# Designing a nanobody against an Enterococcus CENP-V/GFA protein

The target is a CENP-V/GFA domain-containing protein from Enterococcus.

Target sequence: MKTGTCLCGKVSIEVKDFHSEVGACHCSMCRKWSSGPLMTVEGGTSENITIKNEHLVTKYKSSEWAERGFCSCCGSNLFYHLLAMDTYNIPIGLFEDKEGTELSLEVYYDQKPNYYSFKNDTKKLTEADIMRMIQENFHE

Starting nanobody, numbered sequentially along its chain: EVQLVESGGGLVQPGRSLTLSCAASGFVSEFSILGWYRQAPGKQRELVAAILGSIVISADSVKGRFTISRDNAKNSIYLQMNSLRPEDTALYYCAAKDRSNNRIYWGQGTQVTVSS

Modelled complex:
């Protein structure tokens, strides 16, 4: 179990079953929201997380399938919430205890700008790769 | 055993909307992939929209028009289809891959016909 906090300390997110794999999303929406790739850990469903002082969280419906939460007091990005599956992705930067975390996955790699790159040995998926993976998993 | 049953297909006019439903029966709450596929006569089955982990993806031909969603309380998967075109005419299938055993389940399909 690990707890992340926003910059001002007023909102905290407690994650019961903490998954240490860090993913980076390079899509244009994530880059606009985070001023860089959105780097998250999987928070699981609403049953796996507890948001303290949730009344201070502003939610923005960034697509028909997702909301992005941020602290109304300090602006810290708090989560990406896939509504249909009730799954949360939580910025790794909210957690002080990062022991055992490792960047292992980069998604929407075809949208990554050239001005940065990670040295980590990651699995890199473009949108086309994701489509192909899904199609290949459903053989007749 | 998991069974997937589609419903909500039918004949609709171009520009109209339709919601497809997929009811999942059985005791499986964890899927690694959830998706909607379609097959037009004489064509191969193609992916329409899917959920893989936290990623929602759709084919370029339906982007902005079709939305996949899930209602966990009803154990149901939906495809909201807006601004329908004659090219969307196909047999629509719900598909899911079980996370625990990697079994793939397909529904029987529901027909969507878009014509004036």
């Amino acid at each position: 179990m690990k707890t992340g906090t926003c910059l001002c300390g007023k909102v905290s997110i407690e994650v019961k079953d903490f998954h240490s794999e860090v993913g980076a999303c390079h899509c244009s929406m994530c880059r606009k929201w985070s001023s860089g790739p959105l780097m998250t850990v999987e928070g699981g469903t609403s049953e796996n997380i507890t948001i303290k002082n949730e009344h201070l969280v502003t939610k923005y419906k960034s697509s028909e399938w997702a909301e992005r939460g941020f602290c109304s007091c300090c602006g810290s990005n708090l989560f990406y919430h896939l509504l249909a599956m009730d799954t949360y992705n939580i910025p790794i930067g909210l957690f002080e205890d990062k022991e055992g975390t490792e960047l292992s996955l980069e998604v929407y790699y075809d949208q990554k700008p050239n001005y940065y790159s990670f040295k980590n040995d990651t699995k890199k998926l473009t949108e086309a790769d994701i489509m192909r993976m899904i199609q290949e998993n459903f053989h007749e | 055993e998991v069974q997937l049953v589609e419903s909500g297909g039918g004949l609709v006019q171009p520009g109209r909307s339709l919601t497809l439903s997929c009811a999942a029966s059985g005791f499986v709450s964890e899927f690694s992939i959830l998706g909607w596929y379609r097959q037009a006569p004489g064509k191969q089955r193609e992916l329409v929209a899917a959920i893989l982990g936290s990623i929602v993806i759709s084919a370029d031909s339906v982007k902005g028009r079709f939305t996949i969603s899930r209602d966990n309380a009803k154990n149901s998967i939906y495809l909201q289809m807006n601004s329908l075109r004659p090219e969307d005419t196909a047999l629509y299938y719900c598909a899911a891959k079980d996370r625990s055993n990697n079994r793939i389940y397909w529904g029987q399909g529901t027909q969507v016909t878009v014509s004036s």

All structures and effects on binding described here are computed predictions, not laboratory measurements.

## The CDR2 and CDR3 surfaces

Trial 1. What happens when the binder changes I to A at position 57, in CDR2, and A to D at position 96, in CDR3?

Result: The variant ranks lower, so the starting design remains the reference, the best design so far. Neither can be placed reliably on the target, so contacts cannot explain the difference.

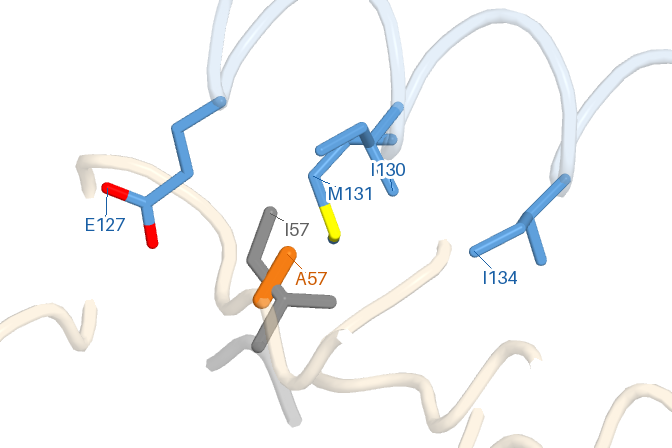
I to A at binder position 57 near target E127, I130, M131 and I134, with the old side chain gray, the new one orange and target residues blue. Only one of the repeated predictions is pictured each time, with dashes for its possible hydrogen bonds; a bond that most other predictions lack is treated as absent in the text.

Trial 2. How does S to T at position 54, in CDR2, affect the design?

Result: It is predicted to strengthen binding and becomes the reference. The binder now adopts a well-defined position. Its T54 hydrogen-bonds to target N89 and, through its backbone, to target Y80, while resting against both and against L82 and T87. Threonine keeps serine's hydroxyl and adds a methyl group, which may improve the fit against these target strands and favor an extended backbone.

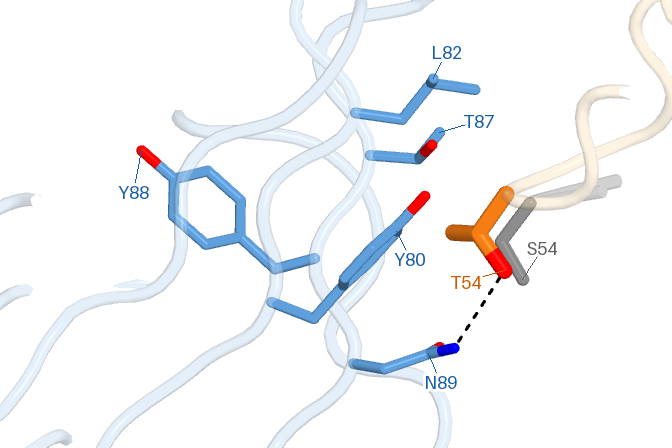
S to T at binder position 54, with target Y80, L82, T87 and N89.

Trial 3. What follows from I to V at position 57?

Result: The ranking is about level, and the reference keeps I57. Valine is a carbon shorter but still reaches E127, I130 and M131 on the target helix. The backbone of binder S58 gains a hydrogen bond to target E127, while binder N72 loses one to the backbone of target A84.

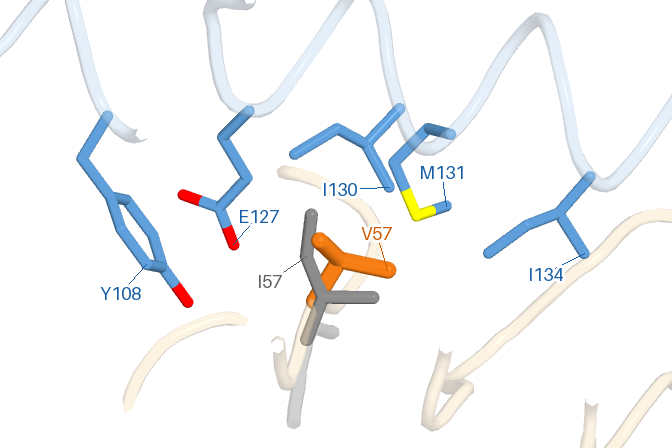
I to V at binder position 57, beside target Y108, E127, I130 and M131.

Trial 4. How does V to I at position 56, in CDR2, fare alongside I to N at position 104, in CDR3?

Result: Predicted binding is essentially unchanged, and neither change is kept. Binder I56 retains contact with target W65 and adds L82, but loses the backbone hydrogen bond to target Y108. Binder N104 stays against target F138 and hydrogen-bonds to the backbone of target N137. Binder Y37 and S69 also gain contacts, so added contacts alone need not raise the ranking.

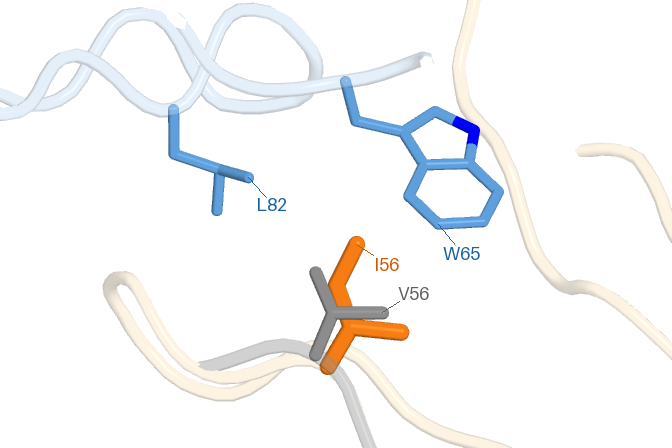
V to I at binder position 56, with target W65 and L82.

Trial 5. What does I to V at position 104 do?

Result: This design ranks higher and is the new reference. Both side chains lie against target F138. Binder K97 gains a hydrogen bond to the backbone of target N137, while binder W106 loses contact with target F138. The smaller valine may let CDR3 settle differently against the helix.

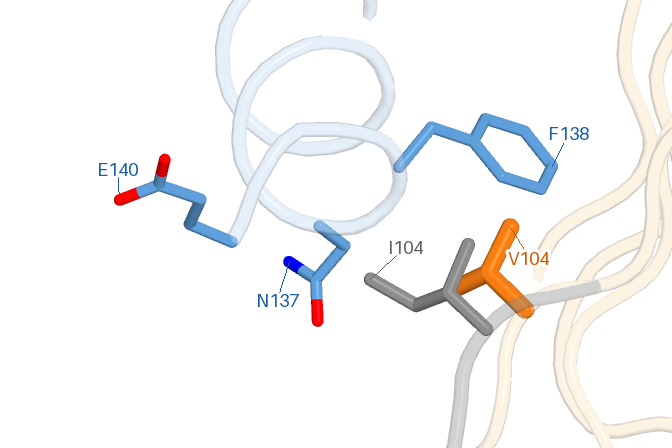
I to V at binder position 104, near target N137, F138 and E140.

Trial 6. How does I to L at position 57 compare with the reference?

Result: It is predicted to weaken binding and is dropped. Leucine meets the same target residues, E127, I130 and M131, and binder W106 regains target F138. These contacts do not explain the decline.

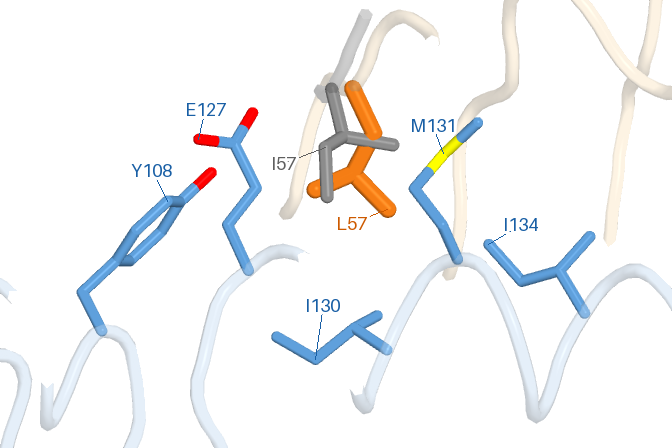
I to L at binder position 57, with target Y108, E127, I130 and M131.

## Around target W65, N137 and F138

Trial 7. What is the effect of S to F at position 58, in CDR2?

Result: The variant ranks higher, and F58 is carried forward. Serine only grazes target E127 and M131, whereas phenylalanine lies against W65 in a target loop, plausibly a favorable pairing of aromatic rings. Binder I51 also reaches target L82, and binder R70 contacts target L83 and hydrogen-bonds to its backbone. Binder K97 loses its bond to the backbone of target N137.

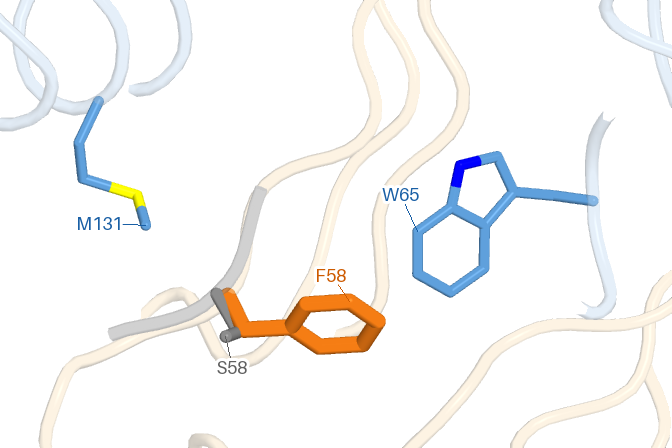
S to F at binder position 58, with target W65 and M131.

Trial 8. What happens with I to A at position 33, in CDR1?

Result: Predicted binding weakens, so I33 stays. Isoleucine spans target N137 and F138, while alanine reaches only F138, probably leaving the helix less well covered. Binder I57 gains target I134, but binder I51 and R70 no longer rest against target L82 and L83, respectively.

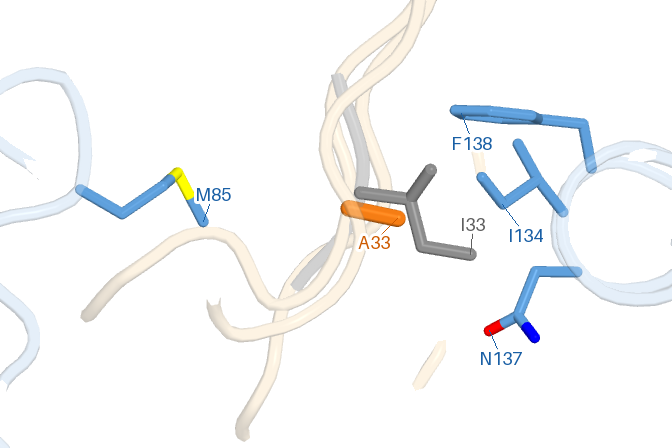
I to A at binder position 33, among target M85, I134, N137 and F138.

Trial 9. Where does F to A at position 58 rank?

Result: It ranks lower than the reference, which is retained. Alanine loses target W65 and merely brushes M131. The contacts of binder I51 and R70 with target L82 and L83 also disappear, suggesting that the ring helps seat the neighboring surface.

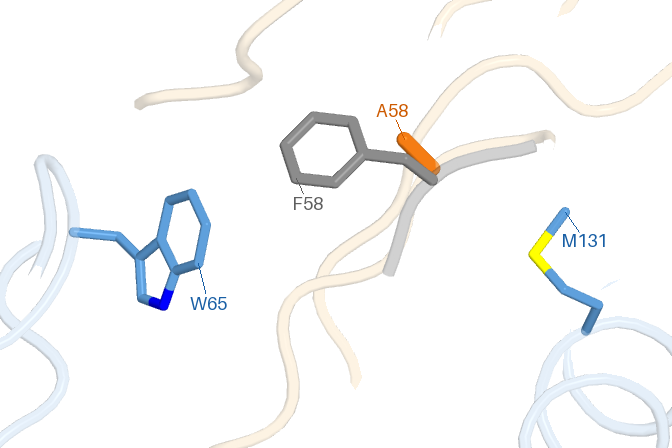
F to A at binder position 58, near target W65 and M131.

Trial 10. What about F to M at position 58?

Result: This change is predicted to weaken binding greatly and is discarded. Methionine misses target W65 and only skims E127 and M131, although binder I57 gains target I134. A flexible hydrophobic chain apparently cannot replace the ring. The contacts leave unclear why the drop exceeds alanine's.

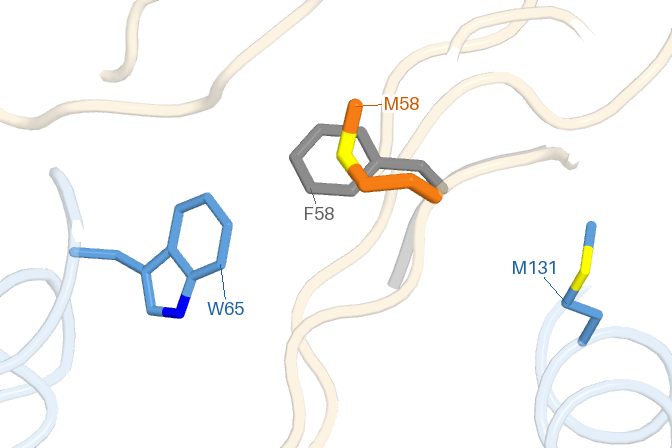
F to M at binder position 58, beside target W65 and M131.

Trial 11. How does the design respond to K to N at position 97, in CDR3?

Result: It ranks lower, and K97 remains. Lysine hydrogen-bonds to target N137, while asparagine bonds to that residue's backbone and touches target F138. Binder I51 loses target L82. Lysine's reach or charge may matter, but this trial cannot separate them.

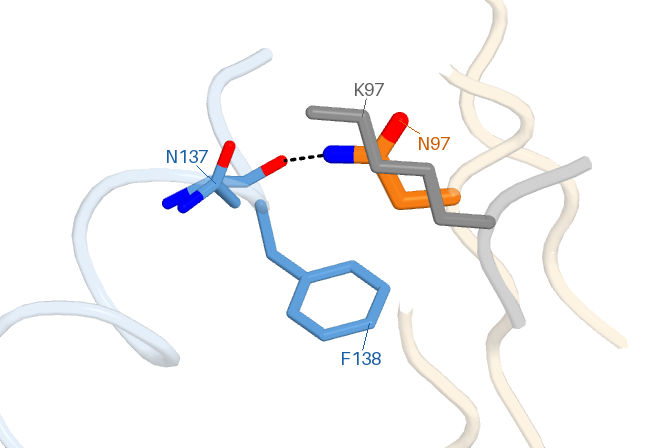
K to N at binder position 97, with target N137 and F138.

Trial 12. What does F to E at position 58 do?

Result: The variant ranks far lower, leaving F58 in place. Glutamate makes only glancing contact with target W65, E127 and M131. Binder G53 loses its backbone hydrogen bond to target T87, and binder R70 separates from target L83. Besides removing the ring, the change puts a negative charge near target E127, which may repel it.

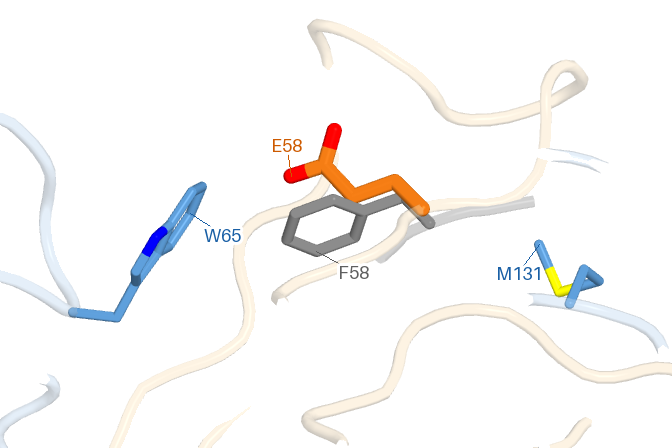
F to E at binder position 58, alongside target W65 and M131.

## Target M85 and the nearby helix

Trial 13. What comes of combining L to F at position 34, in CDR1, with I to L at position 57?

Result: Together they are predicted to strengthen binding, and both enter the reference. Binder F34, like leucine before it, scarcely reaches target M85 and F138. Binder L57 keeps target E127, I130 and M131 and adds Y108, while binder F31 gains target M85. L57 alone ranks lower in trial 6, so its effect may depend on F34 or F58. Since F34 is not tested alone, neither change can take sole credit.

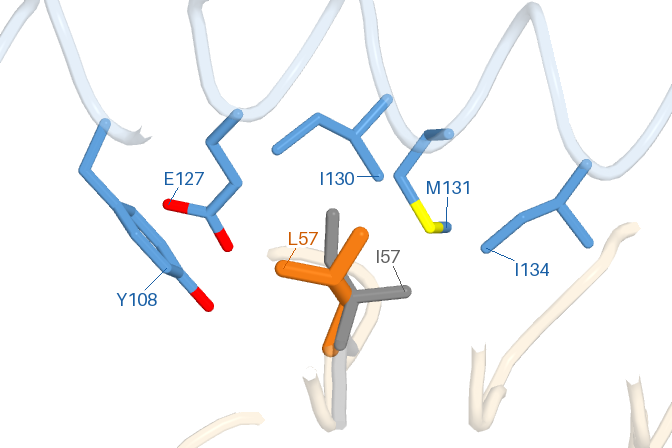
I to L at binder position 57, among target Y108, E127, I130, M131 and I134.

Trial 14. How does I to A at position 33 fare in this reference?

Result: It ranks lower again and is not kept. Binder I33 now touches target I134, N137 and F138, of which alanine retains only F138. Binder K97 settles against target N137, but binder I51 loses target L82. The same outcome in two backgrounds suggests that the larger side chain fills useful space.

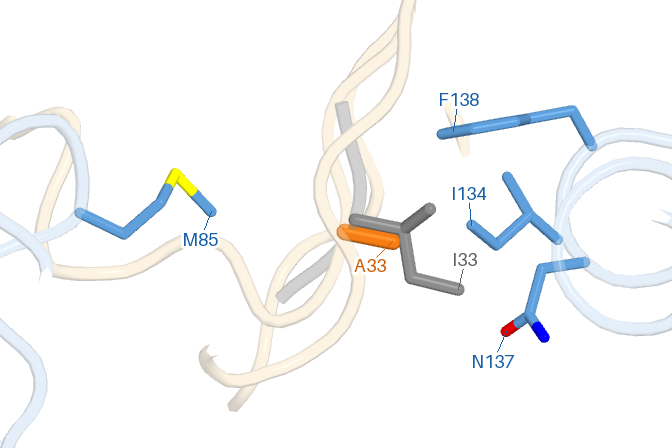
I to A at binder position 33, with target M85, I134, N137 and F138.

Trial 15. What happens when CDR1 takes S to I at position 32 and F to H at position 34?

Result: Predicted binding weakens sharply, and the reference stands. Binder position 32 only grazes target M85 either way, while binder H34 skims target F138 and no longer reaches M85. Binder K97 gains packing with target N137, and binder I51 loses target L82. These modest shifts hardly explain so large a drop. Polar histidine might disturb the nanobody's own packing, but either change could be responsible.

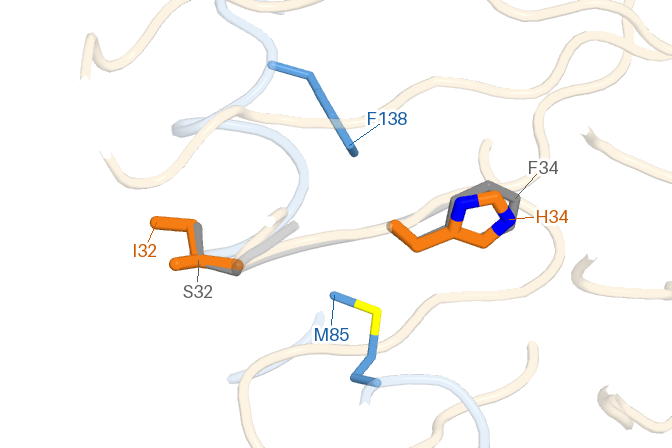
S to I at binder position 32 and F to H at position 34, near target M85 and F138.

## The whole interface

The best design is that of trial 13, which ranks far higher than the start and carries the new residues F34, T54, L57, F58 and V104.

Final sequence: EVQLVESGGGLVQPGRSLTLSCAASGFVSEFSIFGWYRQAPGKQRELVAAILGTIVLFADSVKGRFTISRDNAKNSIYLQMNSLRPEDTALYYCAAKDRSNNRVYWGQGTQVTVSS

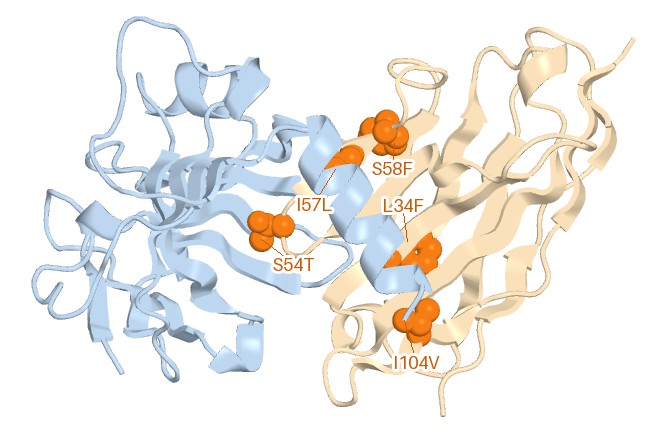
The final complex, with the target pale blue, the binder pale orange and side chains that differ from the start as orange spheres.

The predictions favor an interface centered on CDR2. Binder position 54 suits threonine, which combines hydrogen bonding with close contact at target Y80 and N89, supported by backbone bonds from binder G53 and V56 to target T87 and Y108. Position 58 favors an aromatic ring against target W65.

Along the target helix, the predictions favor mostly hydrophobic partners: a branched side chain at binder position 57 against target I130 and M131, isoleucine at 33 across target I134, N137 and F138, and valine at 104 beside F138. Binder framework residues Y37, L47 and W106 extend this surface. Polar support comes from binder K97, hydrogen-bonded to target N137, and binder K63, in a salt bridge with target E127. Leucine at 57 is favored only in the design that also has F34 and F58.

The predictions disfavor serine, alanine and especially methionine or glutamate at binder position 58, as well as alanine at 33, asparagine at 97, and the binder pairs A57 with D96 and I32 with H34.